Self-study on a two-helix minibinder against MlrC

The surface this binder covers is built mostly from helices of the target, with a few loop residues at its edges. It mixes oily and aromatic side chains with acidic and basic ones, so a binder here has to satisfy both greasy and charged neighbours. The target is the microcystin degradation protein MlrC from Alphaproteobacteria, and the chain shown may be one domain of it. The binder is a 68-residue minibinder. Structures and outcomes alike come from computer modelling; they are plausible, but no experiment has checked them.

Target sequence: MNVRLWYPHLDVYDTVRRMLALIVAWSERDMTPERLYVSDFYLASPALLHKTRMDSETRKDFQALSVMRPEKGFLSYPSSQMLFAKMEPVQKEALRTIVGKGFVAIEPLRQGRIEGGDKLPEIADTVFVTQAERRVVEFLVESFARIGADAPGELRLSTGLRRPGT

Starting binder sequence: MAEDLFEKSVEYKKNYFLKAYKELKEFRKKHPGSKSGKEAEEELEELKKELKFFSAFSGFDIEDFLKE

Predicted starting complex, target first:
């Protein structure tokens, strides 16, 4: 396993950066912590979207991004679920940091909703993504966000990504 | 303990960004007017944008490194 390829996935700053980009770009649809964690995972590893079940419209939107497939370099990728599980401590720390800085409101979060906090406007215009990341963010918050919007559990079925309950 | 992980990440990224900024500026000076030099200028502009976010997010003052 090549640990250096996964370092940005396990870095708290990079995770905060990615999560804020998703939160700032998120439309009026309900965002949950599960949606944020899954979207962050794919923003860090967009090639793994090739392994996700999508309807034909969403697949077309993804294909327009021209993201490389994971097998192109003859390197073995870890399973999506293995990497996603490994990211859990870092993603939880990143969200705690975002809440602690006032960028996400704590009361909606207690009810399972991600909503911008009082300080989000202070940083929203400076949130950084690369050009490649911006296109992936747009896909994740629009086309990809339709997966599971009306059907509980569809996101888990489409991605195979789960976090154990309590 | 959770603060330690965040603080270590921020310190590591600070050192990484400062090193990258210095190296890109040096490369640009060695290759003025070339295609590679223009690419380094574009990378510097991207890095400046990330440094502005990093400064706003982390609270570290990095303006001395942006002078030049």
């Amino acid at each position: 396993m090549n640990v250096r390829l996964w370092y940005p996935h396990l870095d708290v700053y990079d995770t905060v950066r990615r999560m804020l980009a998703l939160i700032v770009a998120w439309s009026e649809r309900d965002m949950t912590p599960e949606r944020l964690y899954v979207s962050d995972f794919y923003l860090a590893s967009p090639a793994l979207l090739h392994k996700t079940r999508m309807d034909s419209e969403t697949r077309k939107d993804f294909q327009a991004l021209s993201v490389m497939r994971p097998e192109k370099g003859f390197l073995s990728y870890p399973s999506s679920q293995m990497l996603f599980a490994k990211m859990e401590p870092v993603q939880k720390e990143a969200l705690r940091t975002i809440v602690g800085k006032g960028f996400v409101a704590i009361e909606p979060l207690r009810q399972g909703r991600i909503e911008g906090g009082d300080k989000l406007p202070e940083i929203a215009d400076t949130v950084f993504v690369t050009q490649a990341e911006r296109r992936v963010v747009e896909f994740l918050v629009e086309s990809f966000a339709r997966i599971g919007a009306d059907a509980p559990g569809e996101l888990r079925l489409s991605t195979g990504l789960r976090r154990p309950g309590t | 303990m959770a603060e330690d992980l965040f603080e270590k990440s921020v310190e590591y990224k600070k050192n990484y960004f400062l090193k990258a900024y210095k190296e890109l500026k040096e490369f640009r000076k060695k290759h003025p007017g070339s295609k590679s030099g223009k690419e380094a200028e574009e990378e510097l502009e991207e890095l400046k944008k990330e440094l502005k976010f990093f400064s706003a997010f982390s609270g570290f003052d990095i303006e001395d490194f942006l002078k030049e």

The binder meets the target with two helices. In helix 2, Phe53 reaches the most target residues: Tyr13, Arg17, Leu20, Ile123, Thr126, Val127 and Phe128. Phe57 touches target Tyr13, Val16, Thr97, Lys101 and Phe103, while Glu50 hydrogen-bonds to target Tyr13 and forms a salt bridge with target Arg17. In helix 1, Phe6, Ser9, Tyr12, Lys13 and Phe17 make the contacts. This design is the first baseline, and a mutation is carried forward only when the modelled binding improves.

Trial 1. Characterise the binding outcome of three mutations made together: phenylalanine 6 to methionine, phenylalanine 53 to aspartate and alanine 56 to methionine.

Result: Severely impaired binding is predicted, so the baseline stays. Before the change, binder Phe6 lies against target Thr97 and Lys101, Ala56 touches target Ile123, and Phe53 fills its largely oily surroundings. The model finds no dependable placement for the variant. A charged aspartate among oily target residues probably hurts, but the three mutations cannot be separated.

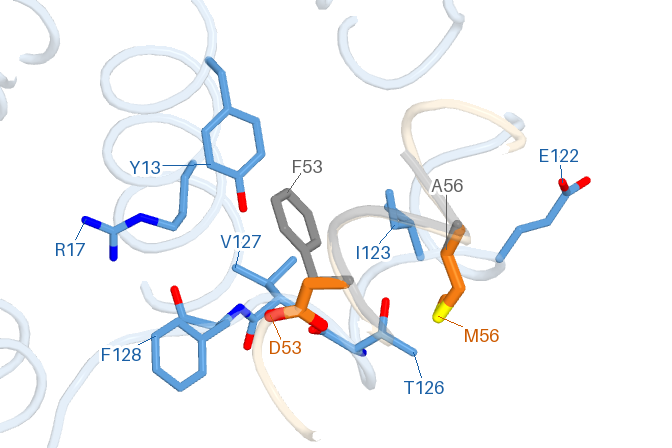
Phenylalanine 53 to aspartate and alanine 56 to methionine, laid onto the earlier design's pose, near target Tyr13, Arg17, Glu122, Ile123, Thr126, Val127 and Phe128 (old side chains gray, new ones orange, target blue). These views use one predicted model apiece and draw its polar contacts as dashes; the text goes by what most predictions agree on, which may be fewer bonds.

Trial 2. What's the verdict on phenylalanine 54 to proline together with alanine 56 to methionine?

Result: Strongly unfavourable; binding is predicted to be much weaker, and the baseline is kept. Both residues sit in helix 2, where Phe54 rests on target Tyr13 and Ala56 on target Ile123. The variant's docked position is unreliable. Proline tends to disrupt helices, which may be the trouble, though the methionine could contribute.

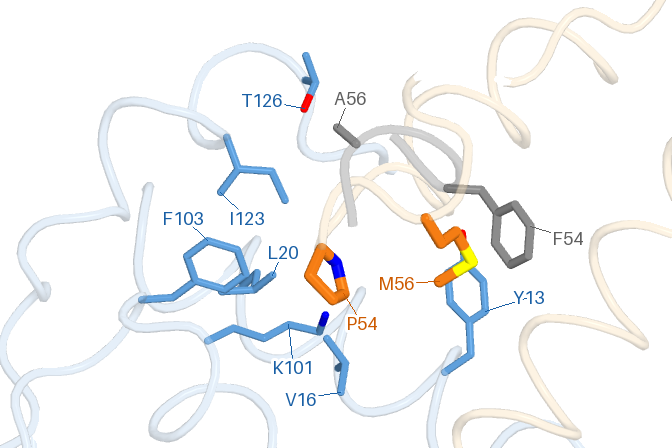
Phenylalanine 54 to proline and alanine 56 to methionine, laid onto the earlier design's pose, with target Tyr13, Val16, Leu20, Lys101, Phe103, Ile123 and Thr126.

Trial 3. Which direction does binding move with serine 9 to leucine?

Result: Nowhere, according to the prediction; it stays flat, and the baseline is unchanged. In helix 1, Ser9 hydrogen-bonds to target Asp11 and to the backbone of target Tyr13. Leu9 gives up both bonds but packs against target Val12 and Tyr13, while binder Lys13 gains a salt bridge with target Asp11. The new contacts may roughly offset the lost ones.

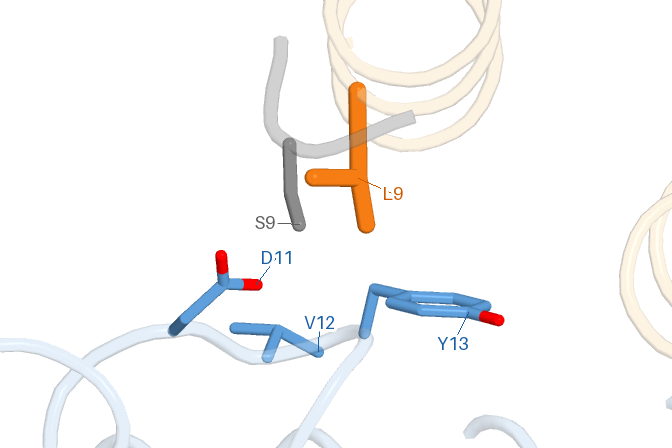
Serine 9 to leucine, with target Asp11, Val12 and Tyr13.

Trial 4. In a hypothetical where the baseline acquires glutamate 46 to methionine and glutamate 50 to tyrosine, which direction would binding move?

Result: Downward, most likely, and by a large margin; the baseline stands. Glu46, in helix 2, only grazes target Phe128 and Thr130. Glu50 does more, bonding to target Tyr13 and Arg17 and touching Phe128, despite the nearby like charge of target Asp14. The variant has no trustworthy pose. Losing the negative charge opposite Arg17 is a possible cause, but the pair leaves the blame shared.

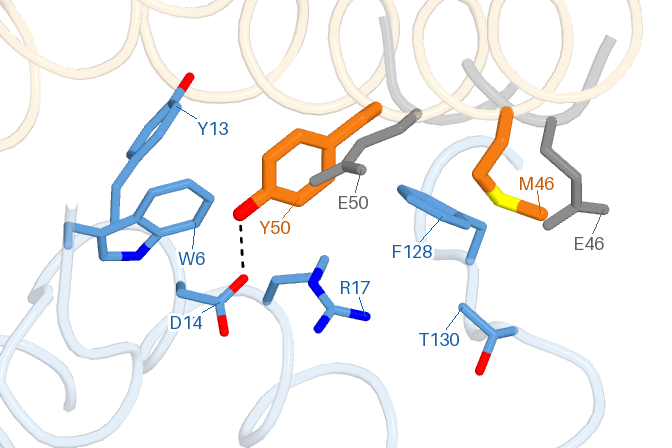
Glutamate 46 to methionine and glutamate 50 to tyrosine, with target Trp6, Tyr13, Asp14, Arg17, Phe128 and Thr130.

Trial 5. Does the pair glutamate 50 to tyrosine and phenylalanine 57 to arginine render the binder less effective at binding the target?

Result: Yes, far less effective in the prediction, and the baseline does not change. Phe57 sits in helix 2 against target Tyr13, Val16, Thr97, Lys101 and Phe103, and its backbone hydrogen-bonds to Lys101. With Arg57 and Tyr50 the modelled complex is not settled. Arginine would bring positive charge towards target Lys101, a plausible handicap, but Glu50 is lost at the same time.

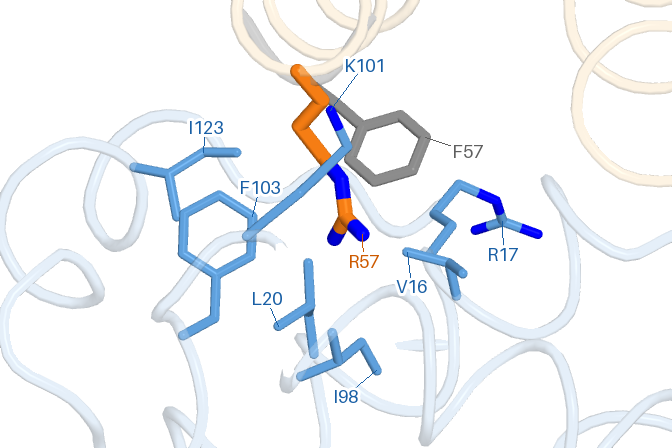
Phenylalanine 57 to arginine, laid onto the earlier design's pose, with target Val16, Arg17, Leu20, Ile98, Lys101, Phe103 and Ile123.

Trial 6. I hope you don't mind my asking, but does alanine 2 to histidine reduce how well the binder holds onto the target?

Result: No, the predicted hold is unaffected, and the baseline remains. Residue 2 lies in the loop before helix 1. Both the alanine and the histidine make only marginal contact with target Glu93, so there is probably little here for a mutation to change.

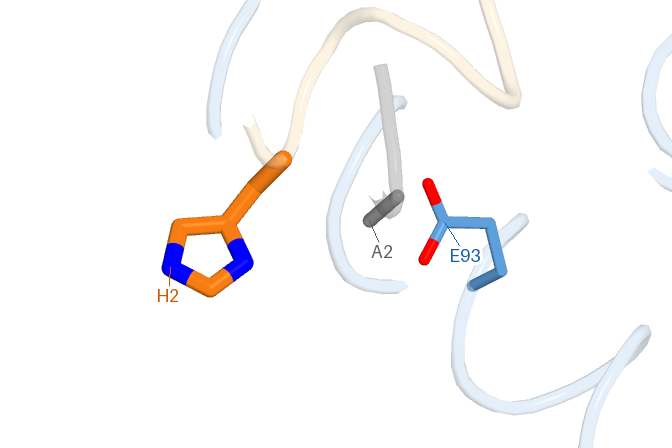
Alanine 2 to histidine, with target Glu93.

Trial 7. Characterise the binding outcome of tyrosine 12 to arginine together with lysine 13 to asparagine.

Result: Improved binding is predicted, and both mutations enter the baseline. In helix 1, Tyr12 had rested on target Tyr7, and Lys13 had touched target Tyr13 and paired with target Asp14. Now Arg12 forms a salt bridge with target Asp11, and Asn13 hydrogen-bonds to Asp11 while touching target Trp6 and Tyr13. Binder Ser9 also gains a hydrogen bond to the backbone of target Val12, and Tyr16 packs on target Arg4. Better use of the acidic Asp11 may explain the gain, which belongs to the pair.

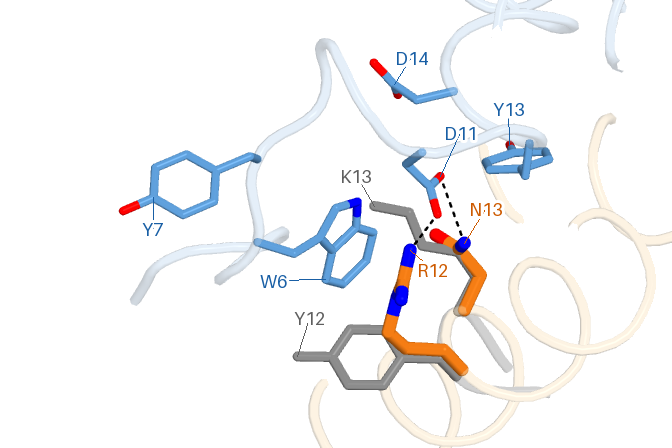
Tyrosine 12 to arginine and lysine 13 to asparagine, with target Trp6, Tyr7, Asp11, Tyr13 and Asp14.

Trial 8. What's the verdict on tyrosine 16 to leucine with glutamate 50 to serine?

Result: Strongly unfavourable, with much weaker binding predicted; the baseline is retained. Tyr16, in helix 1, lies against target Arg4 and Trp6, whereas Leu16 touches only target Val3. Ser50 keeps contact with target Phe128 but loses Glu50's salt bridge with target Arg4 and hydrogen bond to Tyr13. Binder Phe6 and Phe53 also lose contacts, with target Lys101 and Phe128 respectively. Serine's lack of charge may matter, but neither mutation can be singled out.

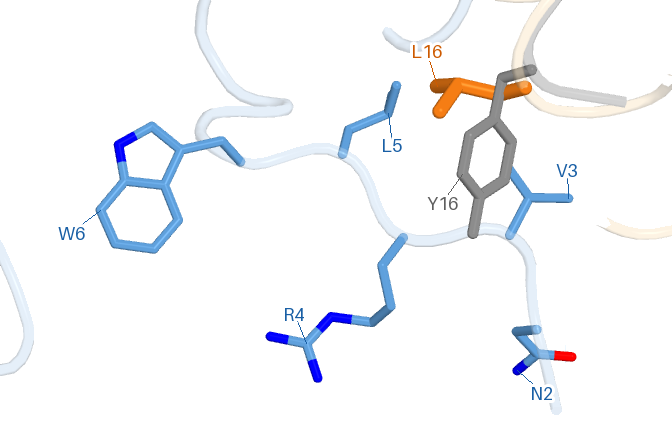
Tyrosine 16 to leucine, with target Asn2, Val3, Arg4, Leu5 and Trp6.

Trial 9. Which direction does binding move with phenylalanine 53 to valine?

Result: Sharply downward in the prediction, leaving the baseline in place. Of Phe53's seven target partners, Val53 keeps only Thr126. Elsewhere, binder Phe6 loses target Lys101, Lys49 loses target Phe128, and Glu50 loses its hydrogen bond to target Tyr13; Leu5's new contact with target Pro89 is small compensation. Valine is probably too small to replace the aromatic ring.

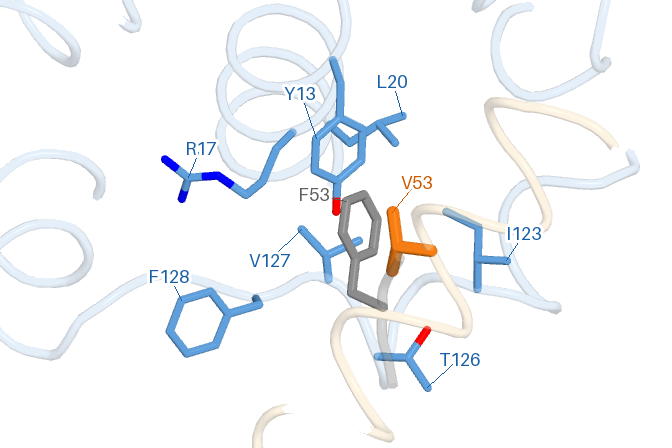
Phenylalanine 53 to valine, with target Tyr13, Arg17, Leu20, Ile123, Thr126, Val127 and Phe128.

Trial 10. In a hypothetical where the baseline acquires arginine 12 to lysine, which direction would binding move?

Result: Probably nowhere; it stays flat, and arginine remains in the baseline. Arg12 pairs with target Asp11, while Lys12 packs on target Trp6 instead. Both side chains are long and positively charged, which may be why this helix 1 position accepts either.

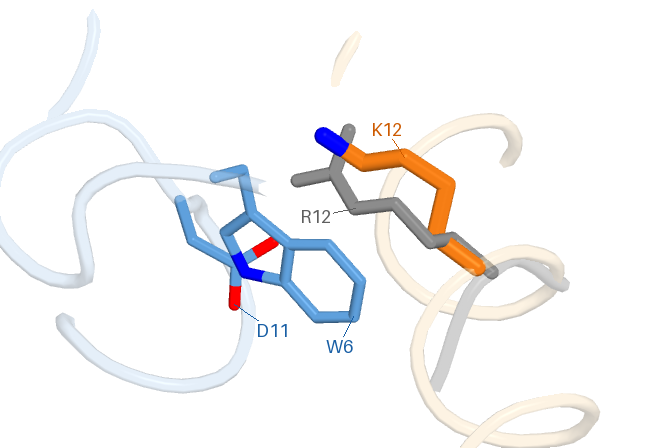
Arginine 12 to lysine, with target Trp6 and Asp11.

Trial 11. Does glutamate 50 to tyrosine, on its own, render the binder less effective at binding the target?

Result: Yes, far less effective by prediction, so the baseline keeps its glutamate. Glu50 has a salt bridge with target Arg4, a hydrogen bond to target Tyr13 and contact with target Phe128. With Tyr50, the model cannot place the complex reliably. The loss of negative charge is a likely factor, and here no second mutation shares the blame.

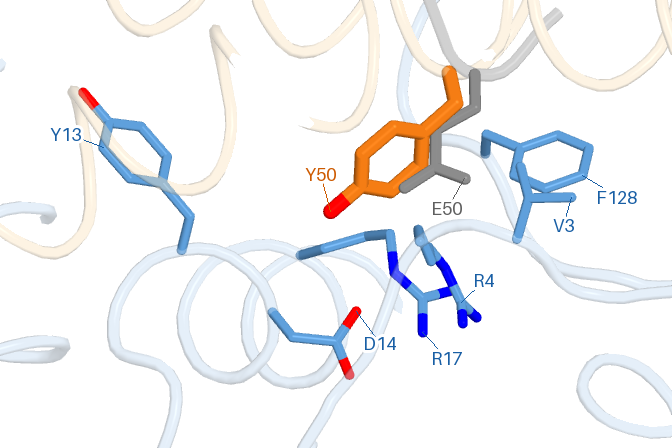
Glutamate 50 to tyrosine, with target Val3, Arg4, Tyr13, Asp14, Arg17 and Phe128.

Trial 12. I hope you don't mind my asking, but do arginine 12 to histidine and alanine 56 to glycine reduce how well the binder holds onto the target?

Result: Yes, the predicted hold is greatly reduced, and the baseline is untouched. His12 swaps the salt bridge with target Asp11 for packing on target Trp6. Gly56 loses Ala56's contact with target Ile123. Binder Phe53 also leaves Ile123, Phe57 leaves target Tyr13, and Ser9 loses its bond to the backbone of target Val12. Glycine's missing side chain may contribute, but the two mutations are not separated.

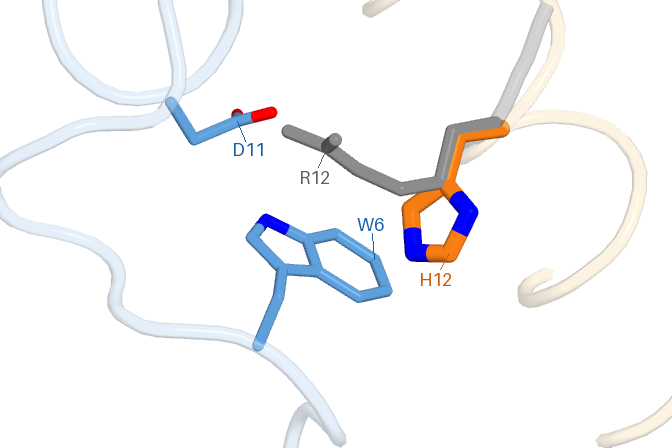
Arginine 12 to histidine, with target Trp6 and Asp11.

Trial 13. Characterise the binding outcome of asparagine 13 to aspartate.

Result: Severely impaired binding is predicted, and asparagine stays in the baseline. Asn13 hydrogen-bonds to target Asp11 and touches target Trp6 and Tyr13. Asp13 keeps Tyr13 and gains a salt bridge with target Arg4, yet its negative charge now sits near that of Asp11. This repulsion probably outweighs the new salt bridge.

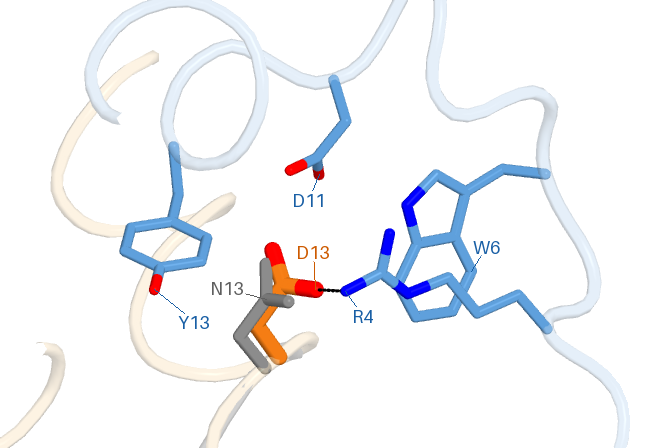
Asparagine 13 to aspartate, with target Arg4, Trp6, Asp11 and Tyr13.

Trial 14. What's the verdict on phenylalanine 6 to arginine together with arginine 12 to lysine?

Result: Strongly unfavourable; much weaker binding is predicted, and the baseline holds. In helix 1, Phe6 packs on target Val12, Thr97 and Lys101; Arg6 keeps the first two but loses Lys101. Lys12 again sits on target Trp6, and binder Phe53 loses target Phe128. Since lysine 12 alone is predicted to be neutral, suspicion falls on Arg6, whose positive charge suits the area near Lys101 poorly.

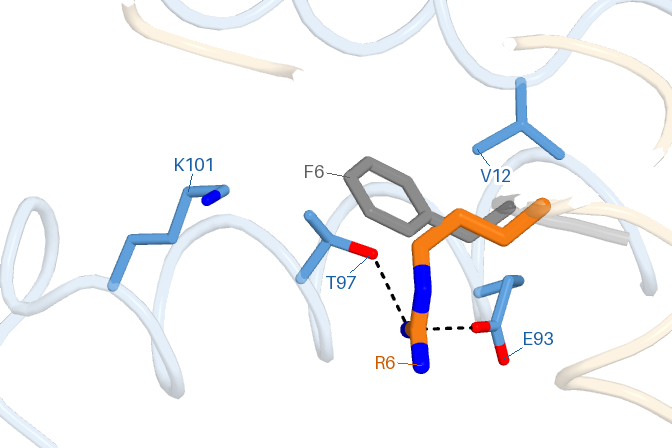
Phenylalanine 6 to arginine, with target Val12, Glu93, Thr97 and Lys101.

Trial 15. Which direction does binding move with phenylalanine 53 to isoleucine?

Result: Far downward in the prediction, with no change to the baseline. Phe53's seven target contacts give way to a complex the model cannot place with confidence. Isoleucine is oily and bulkier than valine but still lacks an aromatic ring, so oiliness alone is probably not enough at this position.

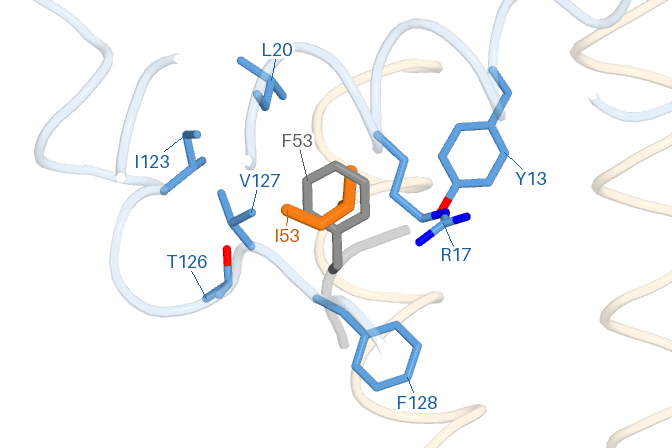
Phenylalanine 53 to isoleucine, with target Tyr13, Arg17, Leu20, Ile123, Thr126, Val127 and Phe128.

Trial 16. In a hypothetical where the baseline acquires phenylalanine 17 to tryptophan, which direction would binding move?

Result: Downward, most likely, and steeply; the baseline keeps phenylalanine. In helix 1, Phe17 packs on target Tyr13, whereas Trp17 only brushes target Arg4. Binder Glu50 loses its hydrogen bond to Tyr13, although Glu43 gains target Met1 and Phe57 gains target Ile123. Tryptophan's extra bulk is a likely reason.

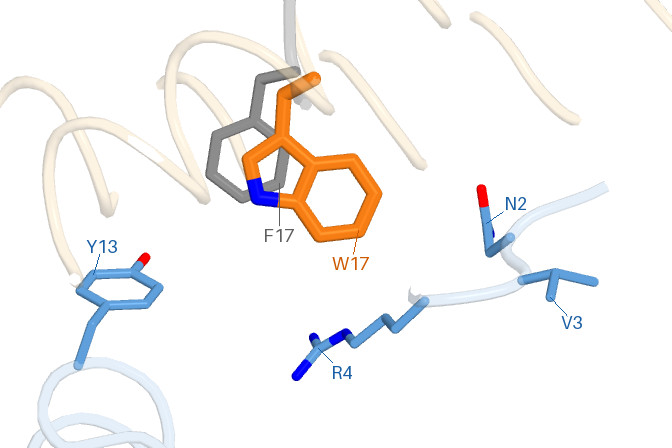
Phenylalanine 17 to tryptophan, with target Asn2, Val3, Arg4 and Tyr13.

Trial 17. Does phenylalanine 57 to leucine render the binder less effective at binding the target?

Result: No, more effective in the prediction, and leucine joins the baseline. Leu57 keeps target Tyr13, Val16 and Lys101, along with the backbone hydrogen bond to Lys101. It gives up target Thr97 and gains target Ile123. Trading a polar neighbour for an oily one may favour leucine here.

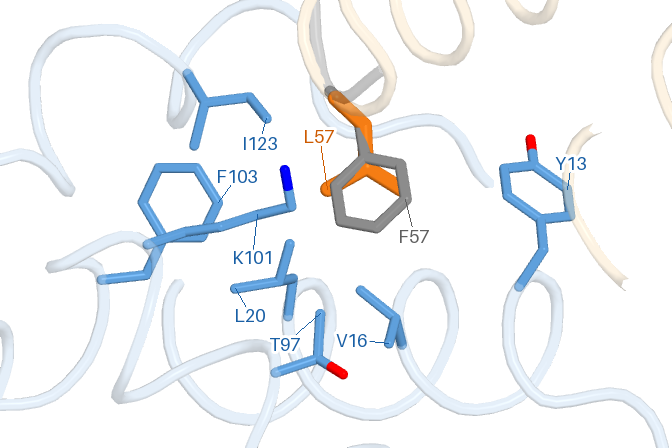
Phenylalanine 57 to leucine, with target Tyr13, Val16, Leu20, Thr97, Lys101, Phe103 and Ile123.

Trial 18. I hope you don't mind my asking, but do aspartate 4 to serine, leucine 5 to lysine and alanine 20 to arginine together reduce how well the binder holds onto the target?

Result: No, the predicted hold becomes firmer, and all three mutations are carried forward. Ser4, in the loop, lightly touches target Glu93, where Asp4 made no lasting contact. Lys5, at the start of helix 1, packs on Glu93 as Leu5 did. Arg20 loses Ala20's faint contact with target Asn2. Less negative and more positive charge near Glu93 may help, but the contacts do not show which mutation matters.

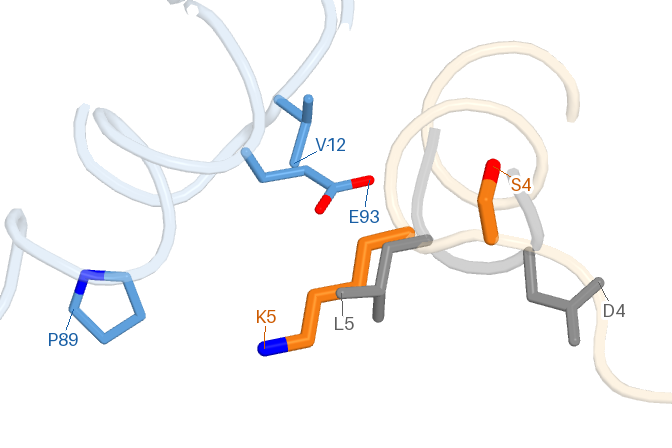
Aspartate 4 to serine and leucine 5 to lysine, with target Val12, Pro89 and Glu93.

The baseline after this trial is the best design overall, and it is predicted to bind far better than the starting one. It carries Ser4, Lys5, Arg12, Asn13, Arg20 and Leu57.

Final binder sequence: MAESKFEKSVERNKNYFLKRYKELKEFRKKHPGSKSGKEAEEELEELKKELKFFSALSGFDIEDFLKE

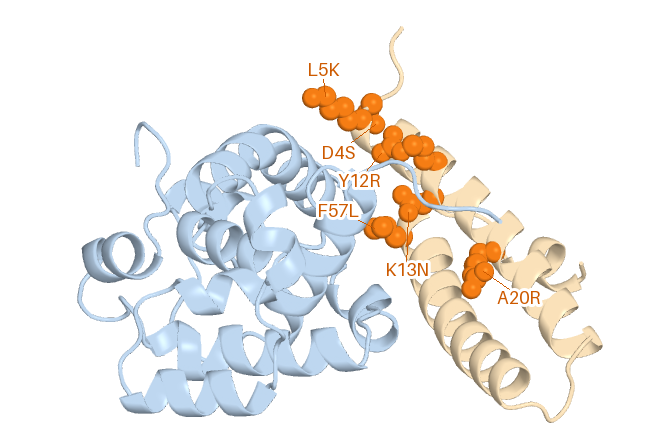
The whole final complex, with the target pale blue, the binder pale orange and the side chains that differ from the start shown as orange spheres.

What does this target want from a binder? The predictions favor an aromatic anchor at binder position 53, set among target Tyr13, Leu20, Ile123, Val127 and Phe128: phenylalanine serves, while valine and isoleucine each fail alone. Position 57 prefers leucine to phenylalanine. Position 17 favors phenylalanine over the larger tryptophan. Position 50 calls for glutamate; tyrosine is strongly unfavourable alone, and serine appears only in a losing pair. Near target Asp11, position 13 suits neutral asparagine and not aspartate, while position 12 accepts arginine or lysine. Phenylalanine at position 6 looks worth keeping, since its replacements appear only in losing combinations. The same holds, with similar doubt, for Phe54, Ala56 and Tyr16. Positions 2 and 9 look tolerant of the single changes tried. Near target Glu93, the serine and lysine at positions 4 and 5 arrive in a winning set, but their separate value is unknown. Above all, the predictions advise against shrinking the aromatic anchor, removing the acid at position 50, or setting a negative charge beside Asp11.